Side-chain substitutions in a minibinder against a thioredoxin-like domain

A tyrosine in the middle of a run of three aromatic residues was the landmark of this site. It lay in a loop of the target, a thioredoxin-like fold domain-containing protein from Alphaproteobacteria.

Target sequence: MGNFLKSASLSIILLFSVATSQAAELLMFEHVGCVVCKKFKAEMLPKYLTSKYAKEMPIRSIVAGDDAAYEGITLKSYPFYYSPTFILVEDNKELVRIRGFGGEELFWQQIANIYANHKHKFKS

Starting binder, 85 residues: DIERDRALHRALIAMMRALKASEDDQARLFELWKKLVNAPDGEREEYIDELRAYAEEVIRRSGKADDPEVREKAQELFDLLRRAQ

Structure prediction before any mutation:
């Protein structure tokens, strides 16, 4: 009876782990007190969340010092030299990054280019 | 040196966390770290001195200079800054 329950619990844990590891994400790396990051979150983020891009490249924030938030993700270089830095990740690997936020028009151009160049790899 | 710059960044974050530093102090310390990282080799000492001075001011204002964790993290930061000179 105890061995049967332990086996069932392990199976459930493994299923959840597999389901969460393959989707693309847009990671926003930032520092505490970043004025540009606050502006992005107040003015740009609501527009991004309602765009077609948010469904295939869901965005999430990672603050410097929260290493657990990107544990297991392979990045090409240290993500905190510029704040914000946006990194597109799929299968826990960096595909491309945007350093900084240069305004709404430029951000949309950068996102559109990333989407066009990488959409064939998305598994959503 | 890339490895030194990363070690400084991590030590700075660890100290600010131990201090529960304000957003404004964290933002200022990050900008001073960026100045140091981007400094020409012949100009690094001025930026090291500026970063050390501000870090010392933040520690003093916190009232936590005698907290063992703050002392440990601050010492790690100041040791790294001394080696960077």
């Amino acid at each position: 009876m105890g061995n049967f329950l332990k086996s069932a619990s392990l199976s459930i844990i493994l299923l959840f782990s597999v389901a969460t590891s393959q989707a693309a994400e847009l990671l926003m790396f930032e520092h505490v007190g970043c004025v540009v990051c606050k502006k992005f979150k107040a003015e740009m983020l609501p527009k991004y969340l309602t765009s077609k891009y948010a469904k295939e490249m869901p965005i999430r924030s990672i603050v410097a010092g929260d290493d657990a938030a990107y544990e297991g993700i392979t990045l090409k270089s240290y993500p905190f030299y510029y704040s914000p830095t946006f990194i597109l990740v799929e299968d826990n690997k960096e595909l491309v990054r945007i350093r900084g936020f240069g305004g709404e028009e430029l951000f949309w151009q950068q996102i559109a280019n990333i989407y066009a160049n990488h959409k064939h790899k998305f598994k959503s | 040196d890339i490895e030194r710059d990363r070690a400084l960044h991590r030590a700075l974050i660890a100290m600010m966390r131990a201090l529960k530093a304000s957003e404004d102090d964290q933002a200022r310390l990050f900008e001073l770290w960026k100045k140091l990282v981007n400094a020409p080799d012949g100009e690094r000492e001025e930026y090291i001195d500026e970063l050390r001075a501000y870090a010392e001011e933040v520690i003093r204002r916190s009232g936590k200079a005698d907290d063992p964790e703050v002392r440990e993290k601050a010492q790690e930061l100041f040791d790294l800054l001394r080696r960077a000179q």

That tyrosine was the target's Tyr81, with Tyr78 and Phe80 nearby. The binder's first helix faced Tyr78, Phe80, His31, Ala64 and Gly65, while its second faced the loop from His31 to Gly33, along with Lys38, Tyr81 and Ser83. All structures and binding effects described here were predicted by computer, and none was measured in a laboratory. Each mutant was built on the working design, the best binder so far, and compared with it.

The first mutant combined p.Arg10Gln and p.Glu23Phe and was, by the model's reckoning, a much weaker binder than the starting design. Position 10, in the first helix, only grazed target Tyr78 before and after. In the second helix, Glu23 had touched target Val32 and formed a salt bridge with Lys38. Phenylalanine lay against Gly33, Val35 and Lys38 but could not pair with the charge, a plausible cost. Binder Val37 also lost target Tyr81.

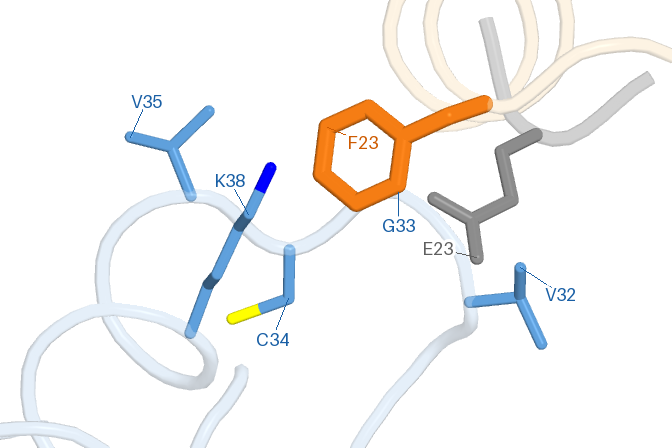
The p.Glu23Phe substitution beside target Val32, Gly33, Val35 and Lys38, with the old side chain gray, the new one orange and target residues blue. Dashes in these pictures mark polar contacts in a single prediction; only those that persist from model to model count as bonds in the text.

Under p.Arg17Val, predicted affinity fell sharply. Arg17, in the first helix, had rested on target Gly65 and hydrogen-bonded to its backbone. Valine cannot make that bond, and its branched side chain is less suited to a helix. The mutant could not be placed reliably on the target, so the cause remained uncertain.

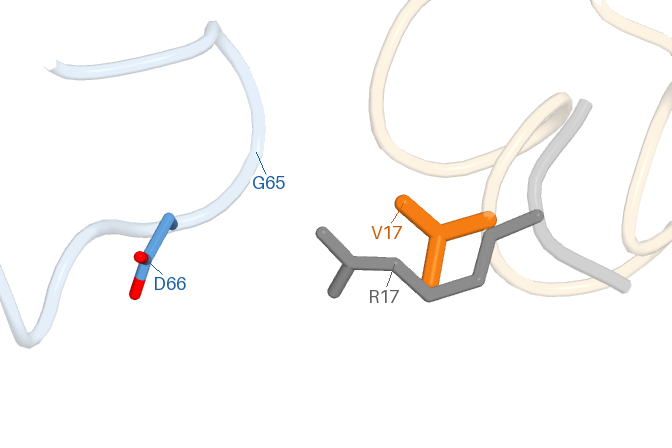
The p.Arg17Val substitution near target Gly65 and Asp66.

With p.Glu23Leu in place, the binder was predicted to underperform the working design. Leucine kept the contact with target Val32 but gave up the salt bridge to Lys38, and a new contact between binder Asp5 and target Tyr81 did not compensate. Both hydrophobic replacements suggested that the charge at position 23 mattered.

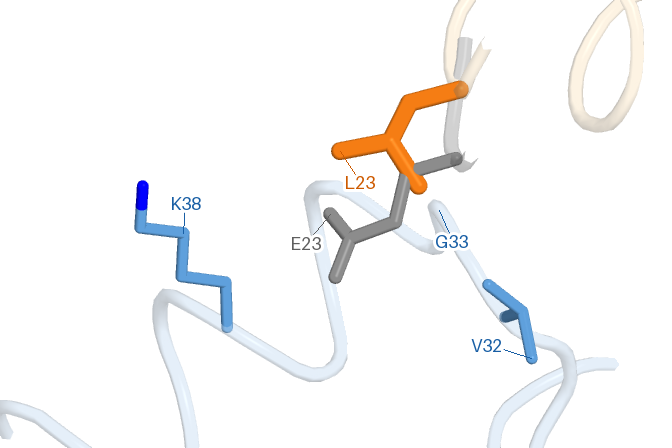
The p.Glu23Leu substitution near target Val32, Gly33 and Lys38.

When the pair p.Ala27Glu and p.Phe30Met was set against the working design, the predicted advantage went to the working design. Both positions lay in the second helix. Glutamate touched target Gly33 as alanine had, while methionine kept phenylalanine's contact with His31 but not Ser83. Target His31 gained binder Lys34 and lost its packing with binder His9. Neither substitution could be blamed individually.

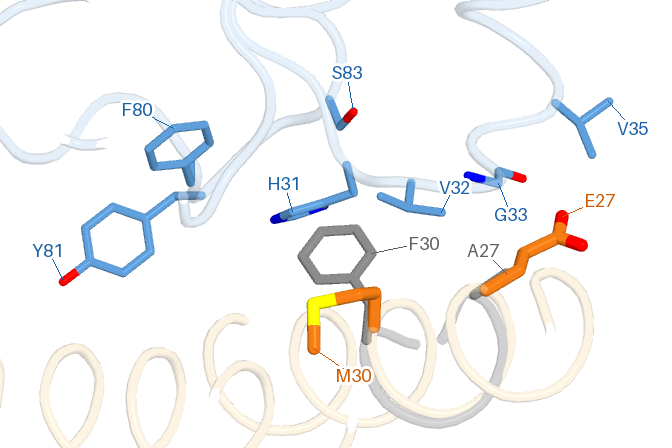
The p.Ala27Glu and p.Phe30Met substitutions near target His31, Gly33 and Ser83.

Modeled next was p.Trp33Val, which appeared to impair binding severely. Trp33, in the second helix, had laid its broad ring system against target Tyr81. With valine, no dependable binding arrangement emerged, probably because so small a side chain could not cover the aromatic surface.

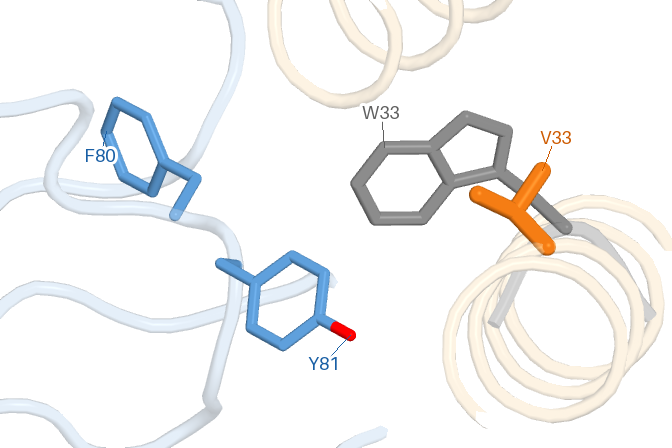
The p.Trp33Val substitution near target Phe80 and Tyr81.

The combined effect of p.Ile2Val and p.Arg6Lys on predicted affinity was beneficial, and this mutant became the working design. Both were conservative changes early in the first helix. Valine brushed target Tyr81 as isoleucine had, and lysine replaced arginine against Tyr78 with the same positive charge. These contacts did not explain the gain.

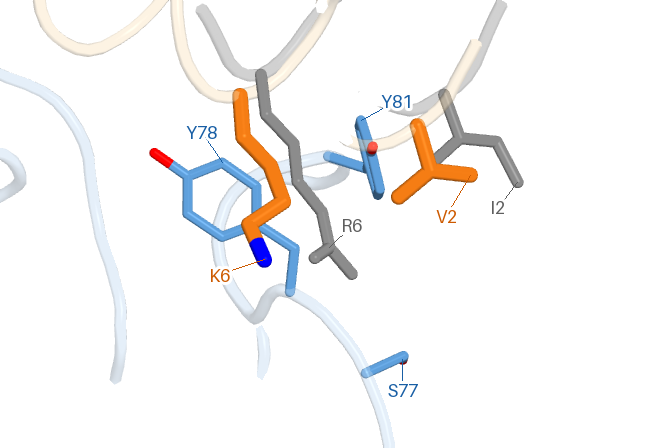
The p.Ile2Val and p.Arg6Lys substitutions near target Tyr78 and Tyr81.

The p.Ile13Tyr mutant was reckoned by the model to bind far more weakly than the new working design. Ile13, in the first helix, had sat against target Ala64 and Gly65. Tyrosine kept both and reached His31, while binder Asp5 and Trp33 gained contacts with target Tyr81 and Phe80, respectively. However, binder Arg17 lost Gly65. The ring may have been too bulky to seat well on this loop, despite the added contacts.

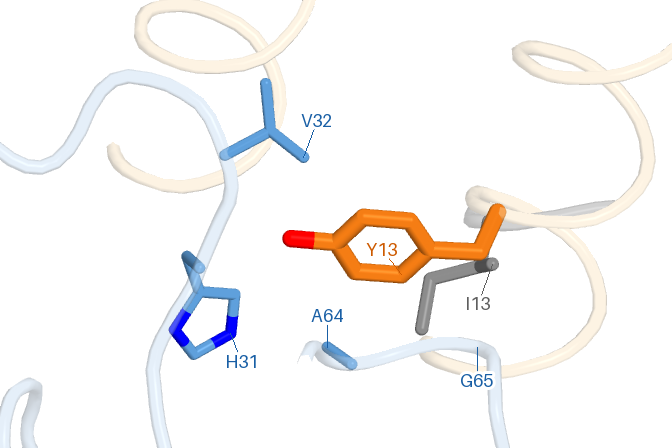
The p.Ile13Tyr substitution near target His31, Ala64 and Gly65.

Under p.Phe30Tyr with p.Trp33Arg, computed affinity dropped steeply. In the working design, Phe30 touched target His31, and Trp33 touched Tyr78 and Tyr81. The mutant had no trustworthy placement. Exchanging tryptophan for a flexible, charged side chain was a likely cause, given the valine result, although the added hydroxyl at position 30 could have contributed.

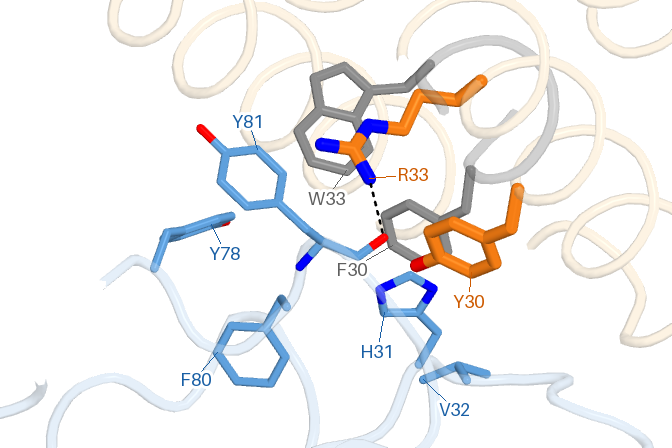
The p.Phe30Tyr and p.Trp33Arg substitutions near target His31, Tyr78 and Tyr81.

Carrying p.His9Arg and p.Gln26Ile, the binder was predicted to fall far short of the working design. His9, in the first helix, had nestled among target His31, Tyr78 and Phe80, hydrogen-bonding to His31 and Tyr78. Gln26, in the second, had leaned on Val32. The model could not settle on a complex. Arginine may have been too long for the histidine's niche, but its effect was not separated from that of isoleucine.

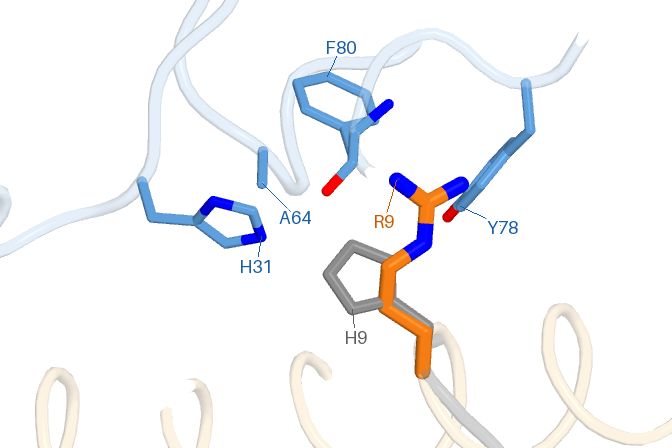
The p.His9Arg substitution near target His31, Tyr78 and Phe80, with the mutant laid onto the earlier design's pose.

Comparing p.Ile13Ser plus p.Lys34Gln with the working design gave the latter a large predicted advantage. Serine only skimmed target Ala64 and Gly65, which isoleucine had covered. In the second helix, glutamine hydrogen-bonded to the backbone of target Tyr81, a residue that Lys34 had scarcely reached. Lost hydrophobic packing at position 13 probably outweighed that bond.

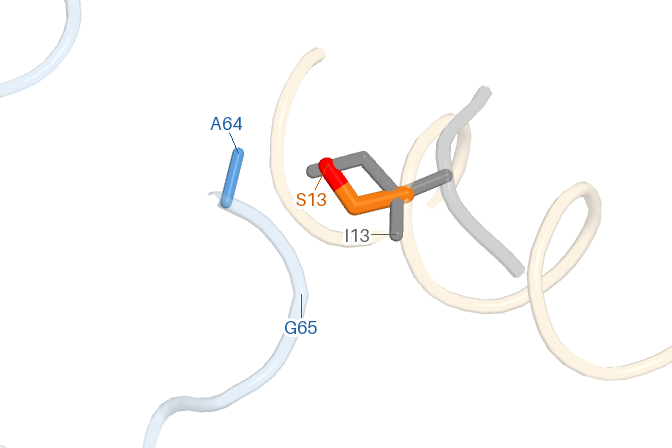
The p.Ile13Ser substitution near target Ala64 and Gly65.

The next substitution modeled was p.Phe30Gly, which appeared to enhance binding and joined the working design. Removing the ring left position 30 hardly touching target His31. Binder Asp5 gained packing and a hydrogen bond with target Tyr81, binder Glu23 moved from Val32 to Gly33, and binder His9 lost its hydrogen bond to His31. Glycine usually destabilizes a helix, but here the freed space may have let the binder settle more favorably.

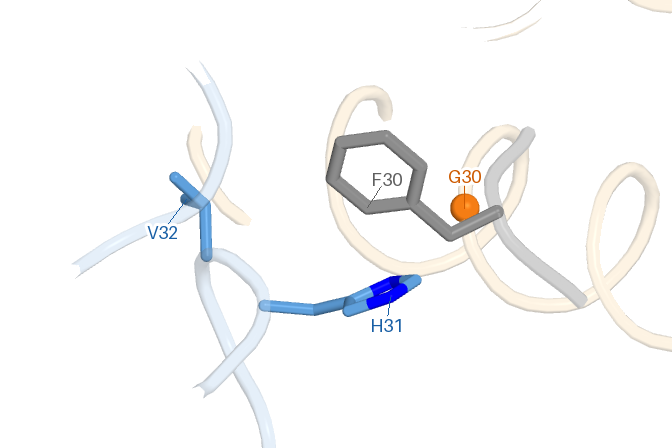
The p.Phe30Gly substitution near target His31 and Val32.

For p.Ala27Gly together with p.Lys34Glu, the expected effect on affinity was beneficial, and both were carried forward. Ala27 had touched target Gly33, whereas glycine made a backbone-to-backbone hydrogen bond with Val32, perhaps by allowing a closer approach. Lys34, by then against target His31, gave way to a glutamate that lay along Tyr81 and Tyr82 and hydrogen-bonded to the Ser83 backbone. Binder Asn38 gained a hydrogen bond to target Tyr82, while binder Arg10 lost a salt bridge with target Asp67. The credit could not be divided between the substitutions.

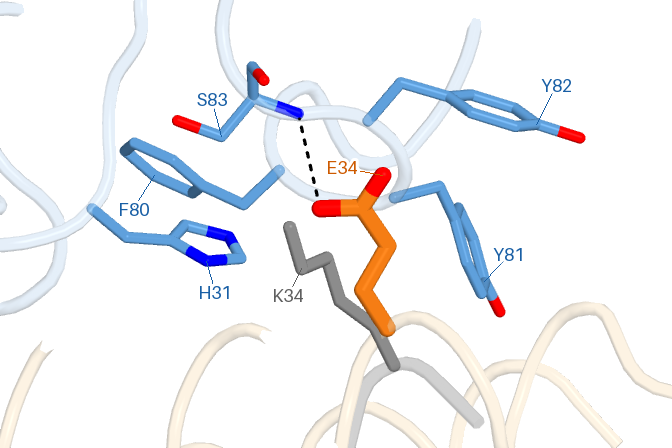
The p.Lys34Glu substitution near target His31, Tyr81, Tyr82 and Ser83.

The mutant bearing p.Glu31Phe and p.Glu34Tyr was, in the model's estimate, a far weaker binder than this working design. Glu31, in the second helix, had just reached target Val35, and phenylalanine found no lasting partner. Tyrosine at 34 still lay against target Tyr81 and Tyr82 but lost the bond to the Ser83 backbone, suggesting that packing alone was insufficient there.

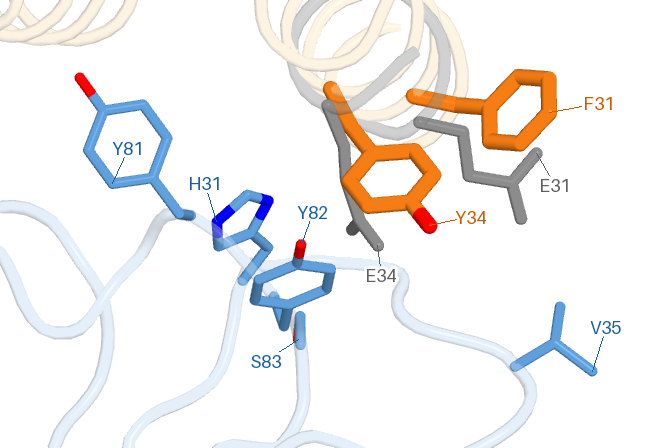
The p.Glu31Phe and p.Glu34Tyr substitutions near target Val35, Tyr81, Tyr82 and Ser83.

Under p.His9Asp and p.Trp33Gln, modeled affinity declined greatly. Aspartate kept the packing and hydrogen bond with target Tyr78 but lost His31 and Phe80. Trp33 had come to span target His31, Tyr78, Phe80 and Tyr81, and glutamine held none of them steadily. The binder shifted, breaking the bonds from its Asp5 and Gly27 and drawing Ile13 off target Gly65. The two lost rings had probably anchored the arrangement.

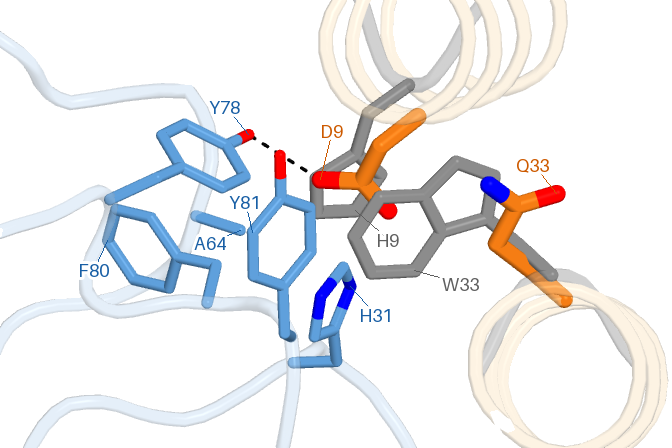
The p.His9Asp and p.Trp33Gln substitutions near target His31, Tyr78, Phe80 and Tyr81.

With p.Arg17Ser and p.Glu31Val in place, the binder was predicted roughly to match the working design, which was retained. Serine gave up arginine's packing and hydrogen bond with target Gly65, and valine lost a marginal contact with Val35. The Arg17 contact therefore looked dispensable by this stage. The earlier setback at position 17 may have reflected valine itself or the different background.

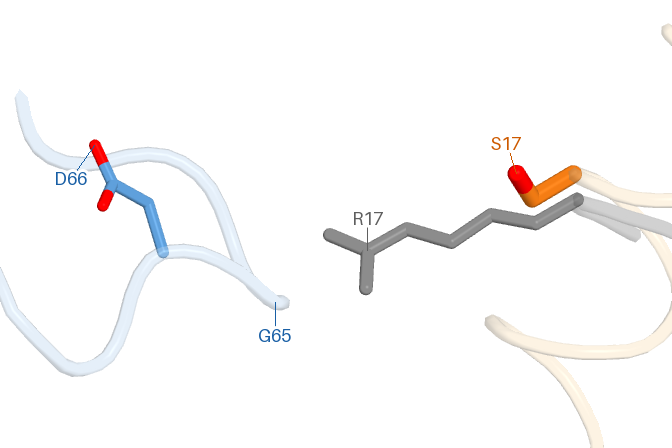
The p.Arg17Ser substitution near target Gly65 and Asp66.

Between the working design and a mutant with p.Arg17Ser and p.Gly27Leu, the predictions strongly favored the working design. Serine again let go of target Gly65. Leucine touched Gly33 but lost the backbone bond to Val32, and binder Glu34 came off Tyr81 and Tyr82, although binder Arg10 regained target Asp67. Since serine had just been tolerated, leucine was the likelier cause, perhaps propping the helix away from the target.

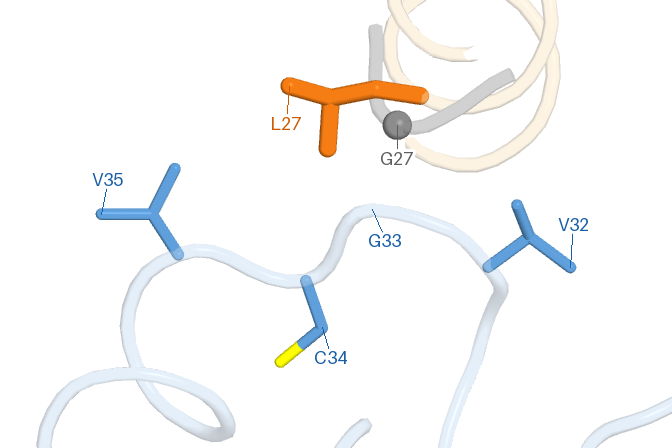
The p.Gly27Leu substitution near target Val32 and Gly33.

The model was also given p.Asp5Phe with p.Gly27Ile, which appeared to impair binding heavily. Phenylalanine, in the first helix, made only glancing contact with target Tyr81, where aspartate had packed and hydrogen-bonded. Isoleucine, like leucine, traded the Val32 bond for contact with Gly33 and was accompanied by Glu34 leaving the tyrosines. A backbone bond from binder Val2 to target Tyr81 and the restored salt bridge from binder Arg10 did not compensate. The repeated pattern pointed to crowding at position 27.

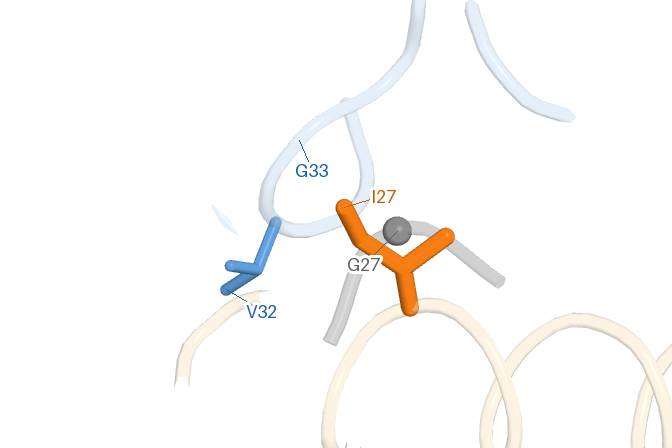
The p.Gly27Ile substitution near target Val32 and Gly33.

The best design overall carried p.Ile2Val, p.Arg6Lys, p.Ala27Gly, p.Phe30Gly and p.Lys34Glu. It was predicted to bind far better than the starting design, with a confidently modeled interface.

Final binder: DVERDKALHRALIAMMRALKASEDDQGRLGELWEKLVNAPDGEREEYIDELRAYAEEVIRRSGKADDPEVREKAQELFDLLRRAQ

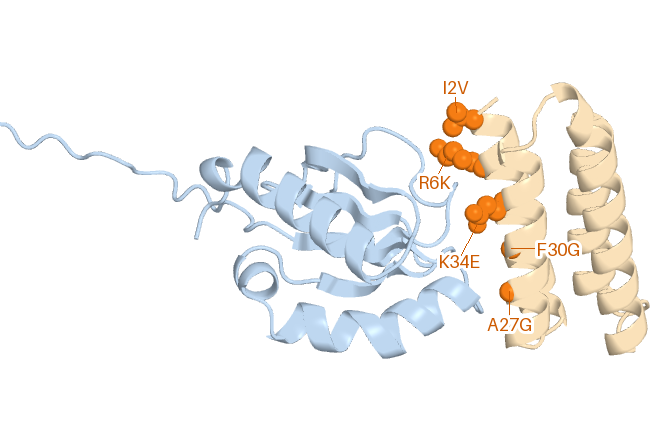
The whole final complex, with the target pale blue, the binder pale orange and side chains that differ from the start shown as orange spheres.

The predictions favored a binder that met the target's His31 and aromatic loop with tryptophan at 33 and histidine at 9, though the latter was changed only in pairs. They favored a medium-sized hydrophobic residue at 13 against target Ala64 and Gly65, and an acid at 23 opposite Lys38. Glycine was preferred at 30 and, on evidence from paired substitutions, at 27, where it bonded to the target backbone. Glutamate at 34, supported by binder Asp5, Val37 and Asn38, engaged the target from Tyr81 to Ser83. Positions 17 and 31 appeared more forgiving, but not of every residue. The choices to avoid, as modeled, were bulk at 27, a much larger or smaller residue at 13, valine at 17, a hydrophobic residue at 23, and any loss of the rings at 9 and 33.